Side-chain changes in a nanobody against a prophage integrase

The target was the putative prophage phiRv2 integrase from Actinomycetes, possibly a single domain of it: MAFIGLCAFAGMRLGEAAALRVSDIDFMRREIRIDRQVQRANGKQVEIRPPKYNSNRTVYASDGLINMLSEHVRTQVPGDDPDRWMFPGEGEHPLHQNSVGYLWRKAKDKADVDTRLHDLRHFYASGLIYAGCDPVTVQRAMGHKSAKVTLDRYSHKWPKAEDRTRKAAEALFAESLSSAVVPVWSGEGK

The starting nanobody, numbered sequentially along its chain, was: QVQLVESGGGLVQAGDSLRVSCAGSGFTFSTASLGWFRQAPGKEREFVASINHRGDTAYADSVRGRFTISRDNAESMMYLQMNSLKPEDTAVYYCAAYAYVVTDSDPSSGPLYWGQGTQVTVSS

All structures and binding effects described here were computed, not measured.

The first mutant changed glycine 35 to isoleucine, serine 50 to tryptophan, arginine 54 to lysine and tyrosine 98 to phenylalanine. Gly35 and Ser50 had grazed target Met28, Arg54 had formed a salt bridge with target Asp83, and Tyr98 had rested on target Phe27. The combination was a heavy loser for predicted binding. No reliable pose emerged, perhaps because the larger side chains at 35 and 50 crowded Met28.

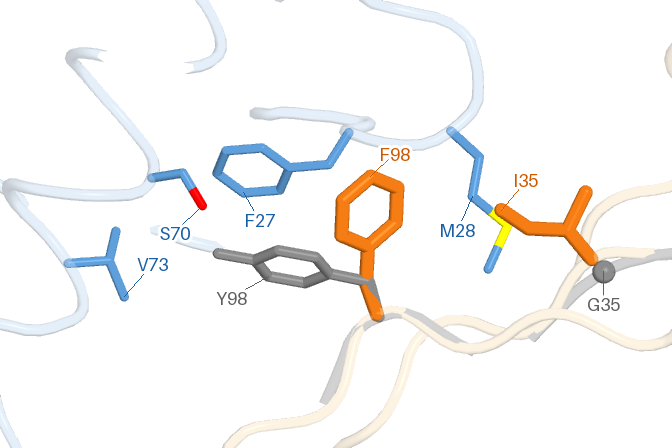
Tyrosine 98 to phenylalanine and glycine 35 to isoleucine overlaid on the earlier pose near Phe27 and Met28, with old side chains gray, new ones orange and target residues blue. In every panel, a dashed line is a polar contact in that particular model; the discussion ignores those that don't recur across predictions.

Valine 101 to leucine and proline 111 to serine altered CDR3, where Val101 had lain against target Asp80 and Pro111 had brushed Ser70. With both in place, modelled engagement was far better, and this mutant became the current lead. Leu101 stayed on Asp80 and Ser111 skimmed target Arg74. Binder Tyr100 gained packing on Ser23 and a backbone hydrogen bond to Arg84, while binder Val102 reached Val73, suggesting that the loop had settled more closely.

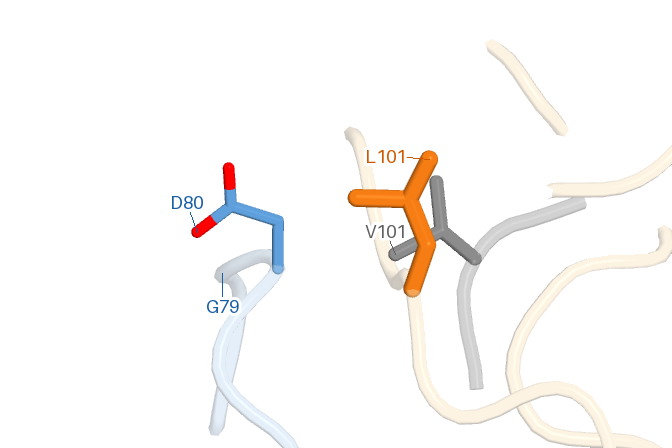
Valine 101 to leucine beside target Gly79 and Asp80.

Next came serine 50 to aspartate, histidine 53 to glutamine, valine 102 to arginine and serine 111 to glutamate. Ser50 had bordered target Asp26, His53 had hydrogen-bonded to Asp83, Val102 had covered Val73, Arg74 and Pro78, and Ser111 had skimmed Arg74. Calculations indicated that the set strongly disfavored complex formation. The pose was unresolved, but like charges may have clashed, binder Asp50 with target Asp26 and binder Arg102 with target Arg74.

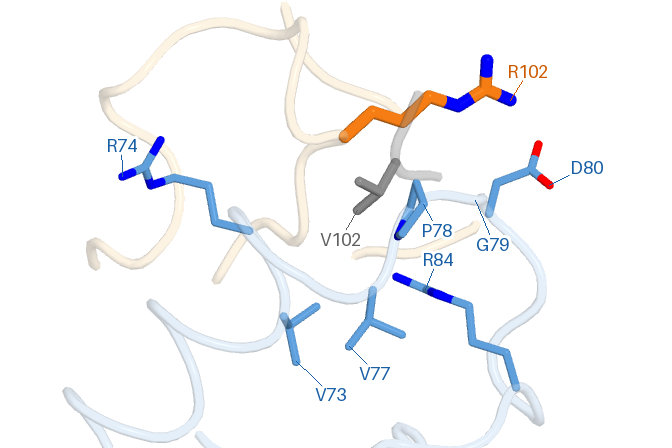
Valine 102 to arginine near target Val73, Arg74 and Pro78.

Another mutant combined serine 33 to leucine, tyrosine 98 to glycine, leucine 101 to valine and proline 107 to asparagine. Ser33 had grazed target Met28, Tyr98 had met Phe27, Leu101 had met Asp80, and Pro107 had lacked a steady partner. Predicted binding was tighter, making this the current lead. Leu33 packed against Asp26 and Met28, while Gly98 and Val101 made only glancing contact. Binder Thr28 and Thr31 gained hydrogen bonds to Asp80, though His53 lost its bond to Asp83. Removing the tyrosine may have let CDR1 approach.

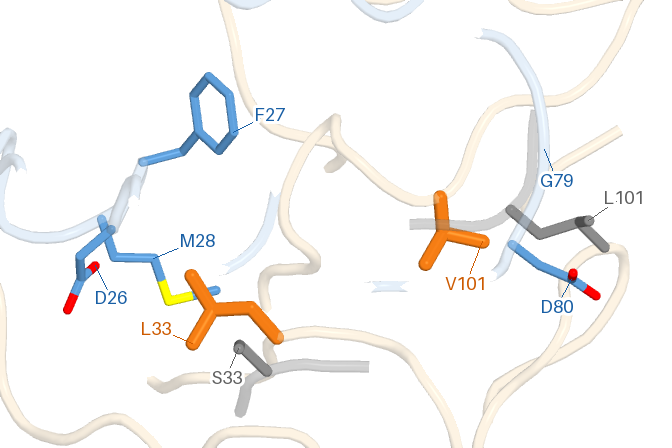
Serine 33 to leucine and leucine 101 to valine, with target Asp26, Met28 and Asp80.

Leucine 33 to glutamate, glycine 35 to threonine, tyrosine 100 to tryptophan and serine 111 to threonine followed. Leu33 and Gly35 had adjoined target Met28, Tyr100 had nestled among Val22, Phe27 and Pro82, and Ser111 had touched Phe27. Relative to the current lead, computed binding deteriorated sharply, leaving no dependable pose. Glutamate near target Asp26 and an oversized ring at 100 were both plausible causes.

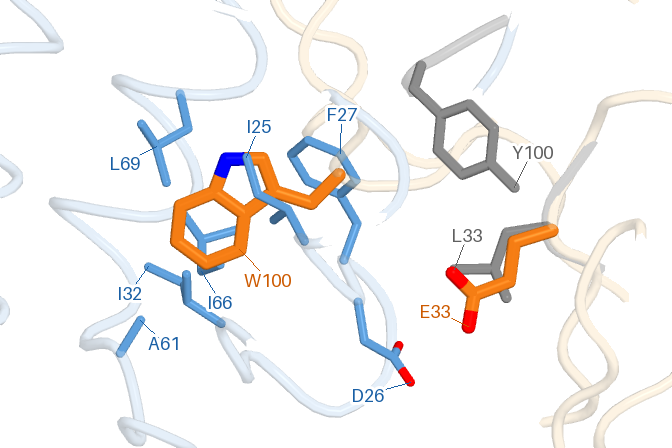
Tyrosine 100 to tryptophan and leucine 33 to glutamate overlaid on the earlier pose near target Ile25, Asp26 and Phe27.

Leucine 33 to serine and serine 111 to proline restored starting residues at positions that had contacted target Asp26 and Met28, and Phe27, respectively. The pair was about neutral for predicted binding, and the current lead stood. Ser33 only grazed Met28, while Pro111 lay against Phe27 and Ile66. Apparently neither outgoing residue was essential here.

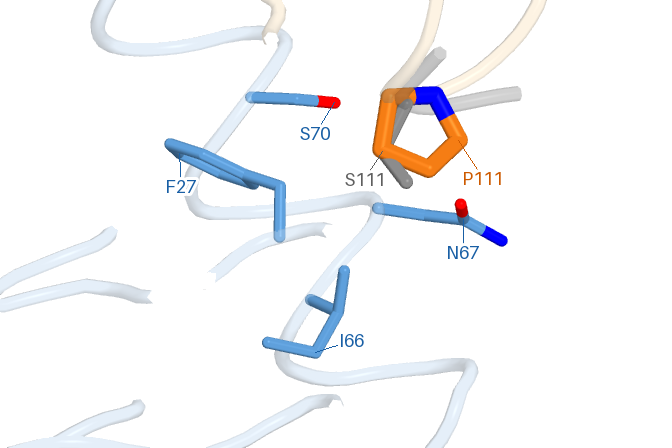
Serine 111 to proline beside target Phe27 and Ile66.

Threonine 28 to histidine, histidine 53 to valine, alanine 58 to tryptophan and alanine 96 to isoleucine were tried together. The original residues had touched target Asp80, Pro82, Arg29 and, faintly, Met28, in that order. With these mutations, modelled engagement was far worse and no credible pose remained. The small alanines may have occupied spaces too tight for their replacements.

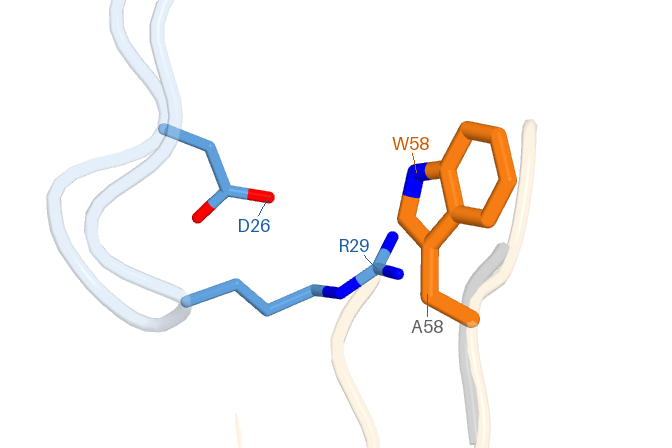
Alanine 58 to tryptophan overlaid on the earlier pose near target Asp26 and Arg29.

Leucine 33 to serine returned alongside threonine 57 to proline and asparagine 107 to serine. Only Leu33 had made steady contacts, with target Asp26 and Met28. Calculations indicated a roughly neutral effect on complex formation, so nothing was carried forward. Ser33 again only brushed Met28, and binder Tyr100 lost its backbone bond to Arg84. Positions 57 and 107 still lacked partners, which probably explained their tolerance.

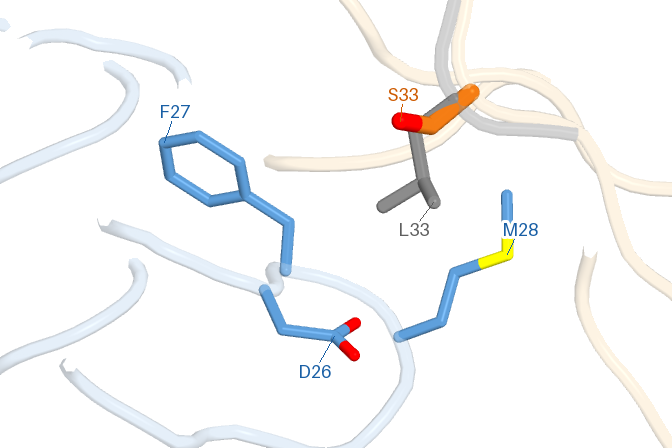
Leucine 33 to serine beside target Asp26, Phe27 and Met28.

Leucine 34 to arginine, serine 50 to threonine and tyrosine 100 to leucine came next. Leu34 and Ser50 had lain at the edge of target Met28, and Tyr100 had contacted Val22, Phe27, Pro82 and Arg84. Predicted binding was far looser than for the current lead, with no trustworthy pose. Losing the aromatic ring may have mattered, as may placing a charge at 34, which usually points into a nanobody's core.

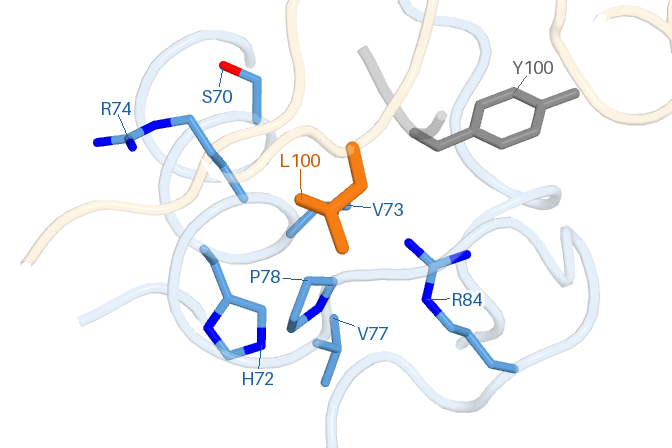
Tyrosine 100 to leucine overlaid on the earlier pose, with target Val73, Arg74 and Arg84.

A further mutant joined threonine 57 to proline, alanine 99 to leucine and valine 102 to proline. Thr57 had lacked a stable contact, Ala99 had skimmed target Phe27, Ser70 and Val73, and Val102 had covered Val73, Arg74 and Pro78. Computed binding improved, and this became the current lead. Pro102 kept Val73 and Arg74, while Leu99 touched only lightly. Binder Leu33 reached Phe27, Tyr100 regained Ser23, and His53 recovered its bond to Asp83, although the CDR1 bonds to Asp80 vanished. Proline may have stiffened CDR3 in a useful shape.

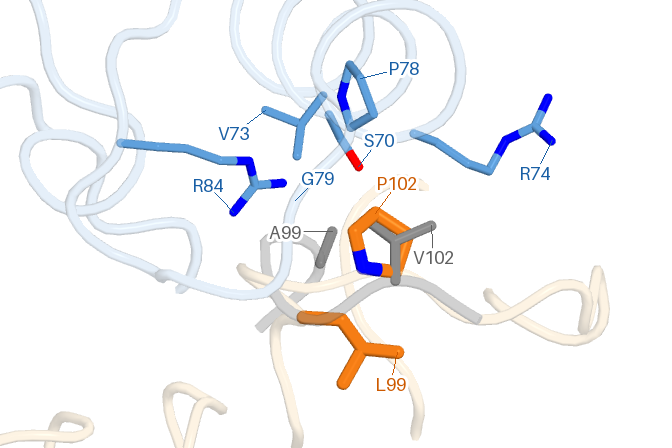
Valine 102 to proline and alanine 99 to leucine near target Val73 and Arg74.

Leucine 33 to methionine and glycine 98 to methionine both faced target Phe27 and Met28, where Leu33 had packed and Gly98 had scarcely touched. The pair was a heavy loser for predicted binding. Met33 retained only Asp26, and Met98 pressed on Phe27. Binder Tyr100 lost a hydrogen bond to the Ile25 backbone, Ser111 lost one to Asn67, and Pro102 left Val73, as though the long side chains had displaced CDR3.

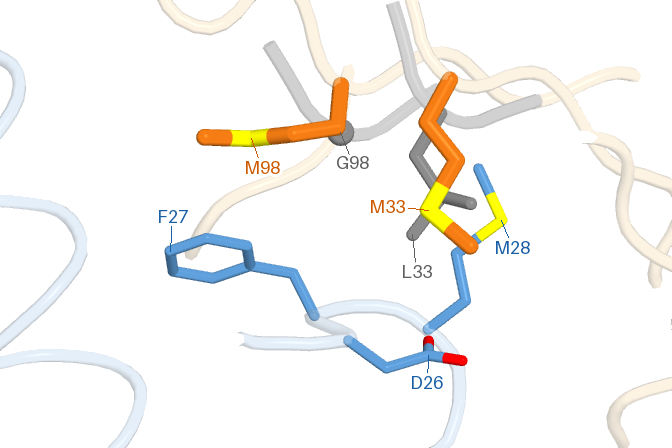
Leucine 33 to methionine and glycine 98 to methionine beside target Asp26, Phe27 and Met28.

Glycine 35 to isoleucine was then combined with tyrosine 100 to serine and serine 111 to methionine. Gly35 had grazed target Met28, Tyr100 had spanned Val22, Ser23, Phe27 and Pro82, and Ser111 had contacted Phe27 and Asn67. With these in place, modelled engagement was far worse. The binder adopted a different pose, with Ser100 hydrogen-bonded to Asp26 and the Phe27 backbone, and neither Ile35 nor Met111 in steady contact. Serine was probably too small to anchor the loop.

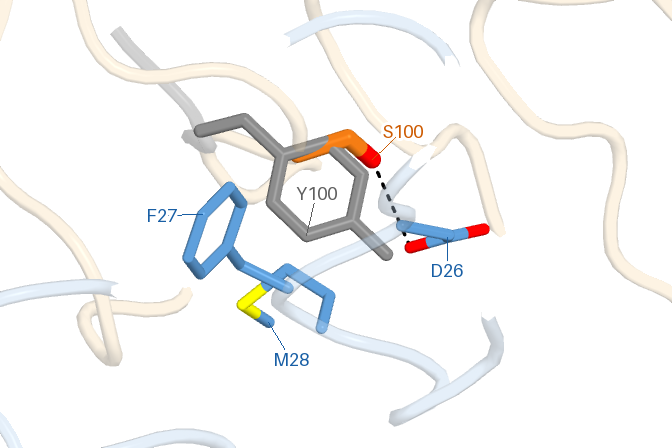
Tyrosine 100 to serine near target Asp26 and Phe27, with the old binder laid onto the new pose.

Another set comprised alanine 97 to valine, tyrosine 100 to phenylalanine, glycine 110 to asparagine and serine 111 to methionine. Ala97 had brushed target Met28, Tyr100 had bonded to Ile25, and Gly110 and Ser111 had adjoined Asn67. Calculations indicated that the set disfavored complex formation. Phe100 preserved the ring's packing but, lacking a hydroxyl, lost the Ile25 bond. Asn110 reached Ile66, and Met111 covered Phe27, Ser70 and Val73 without bonding to Asn67. The added packing apparently did not repay the polar losses.

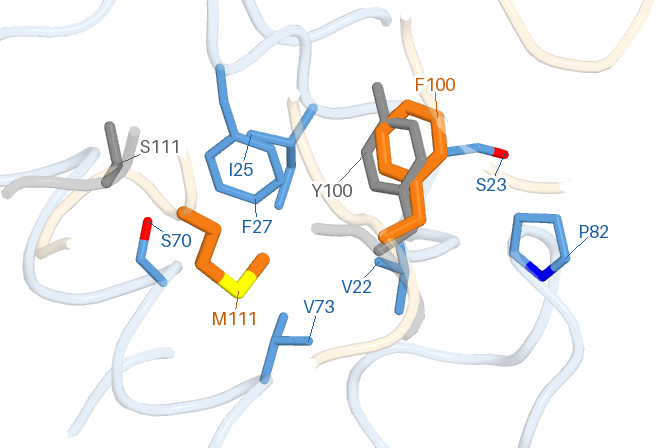
Tyrosine 100 to phenylalanine and serine 111 to methionine, with target Ile25, Phe27 and Val73.

Alanine 96 to methionine, valine 101 to leucine and glycine 110 to glutamine followed. Ala96 had grazed target Met28, Val101 had rested on Asp80, and Gly110 had skimmed Asn67. Predicted binding was far looser. Met96 packed against Met28, Leu101 kept Asp80, and Gln110 found no partner. Binder Leu33 lost Phe27, Tyr100 lost its Ile25 bond, and Pro102 traded Val73 for Pro78. Since Leu101 had served in an earlier lead, bulk at 96 or 110 was the likelier cause.

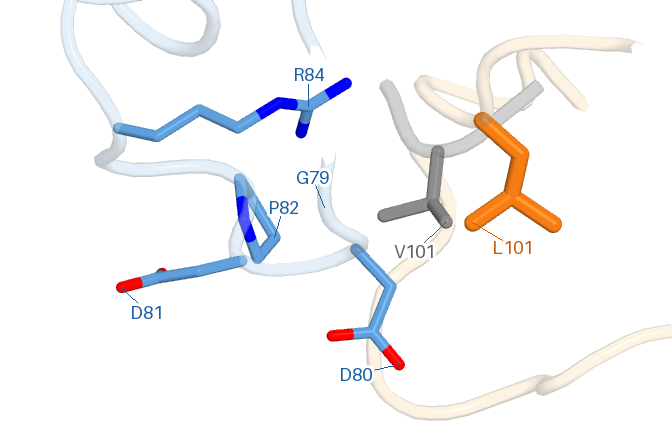
Valine 101 to leucine near target Asp80 and Pro82.

Threonine 31 to phenylalanine and histidine 53 to phenylalanine replaced residues resting on target Pro82, with His53 also hydrogen-bonded to Asp83. Relative to the current lead, computed binding deteriorated. Phe31 additionally reached Asp80 and Phe53 reached Ser23, but the bond to Asp83 disappeared, as did those from binder Tyr100 to Ile25 and Ser111 to Asn67. Binder Arg64 also neared target Arg29, a like charge. The rings seemed to gain surface at the expense of polar fit.

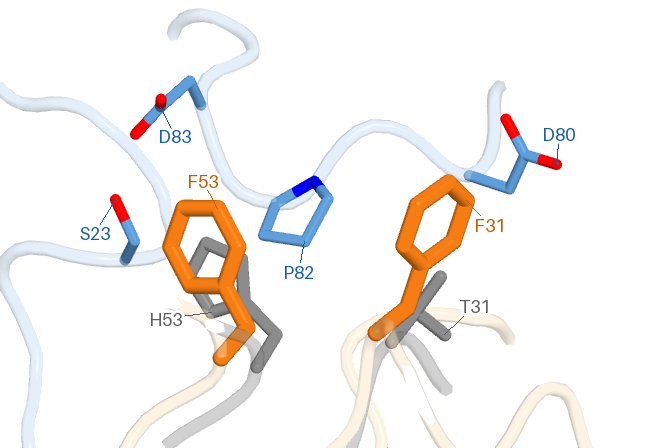
Histidine 53 to phenylalanine and threonine 31 to phenylalanine near target Pro82 and Asp83.

The best design was therefore the mutant that introduced Pro57, Leu99 and Pro102, retaining Leu33, Gly98, Asn107 and Ser111 from earlier leads. It had a confidently modelled interface and far better predicted binding than the start: QVQLVESGGGLVQAGDSLRVSCAGSGFTFSTALLGWFRQAPGKEREFVASINHRGDPAYADSVRGRFTISRDNAESMMYLQMNSLKPEDTAVYYCAAGLYVPTDSDNSSGSLYWGQGTQVTVSS

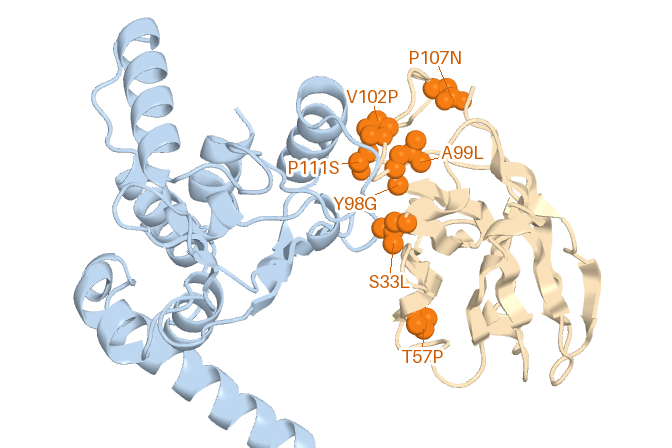
The final complex, with the target pale blue, the binder pale orange and side chains differing from the start as orange spheres.

The predictions favored a nonpolar surface around target Phe27 and Met28, supplied by binder Leu33, Phe37, Phe47 and Leu112, although serine was tolerated at 33. They favored tyrosine at 100, its ring among target Val22, Ser23, Phe27 and Pro82 and its hydroxyl available to the Ile25 backbone. Every mutant replacing it fared worse, though each carried other mutations. Target Asp83 suited a hydrogen-bonding histidine at 53 and a positive arginine at 54, while Val73 and Arg74 suited compact proline or valine at 102. Serine or proline fitted at 111.

The predictions argued against enlarging the small binder residues at 35, 50, 58, 96 and 110, placing like charges near target Asp26 or Arg74, and trading hydrogen bonds for bulk. Because mutations always came in groups, these preferences remained inferences about the individual positions.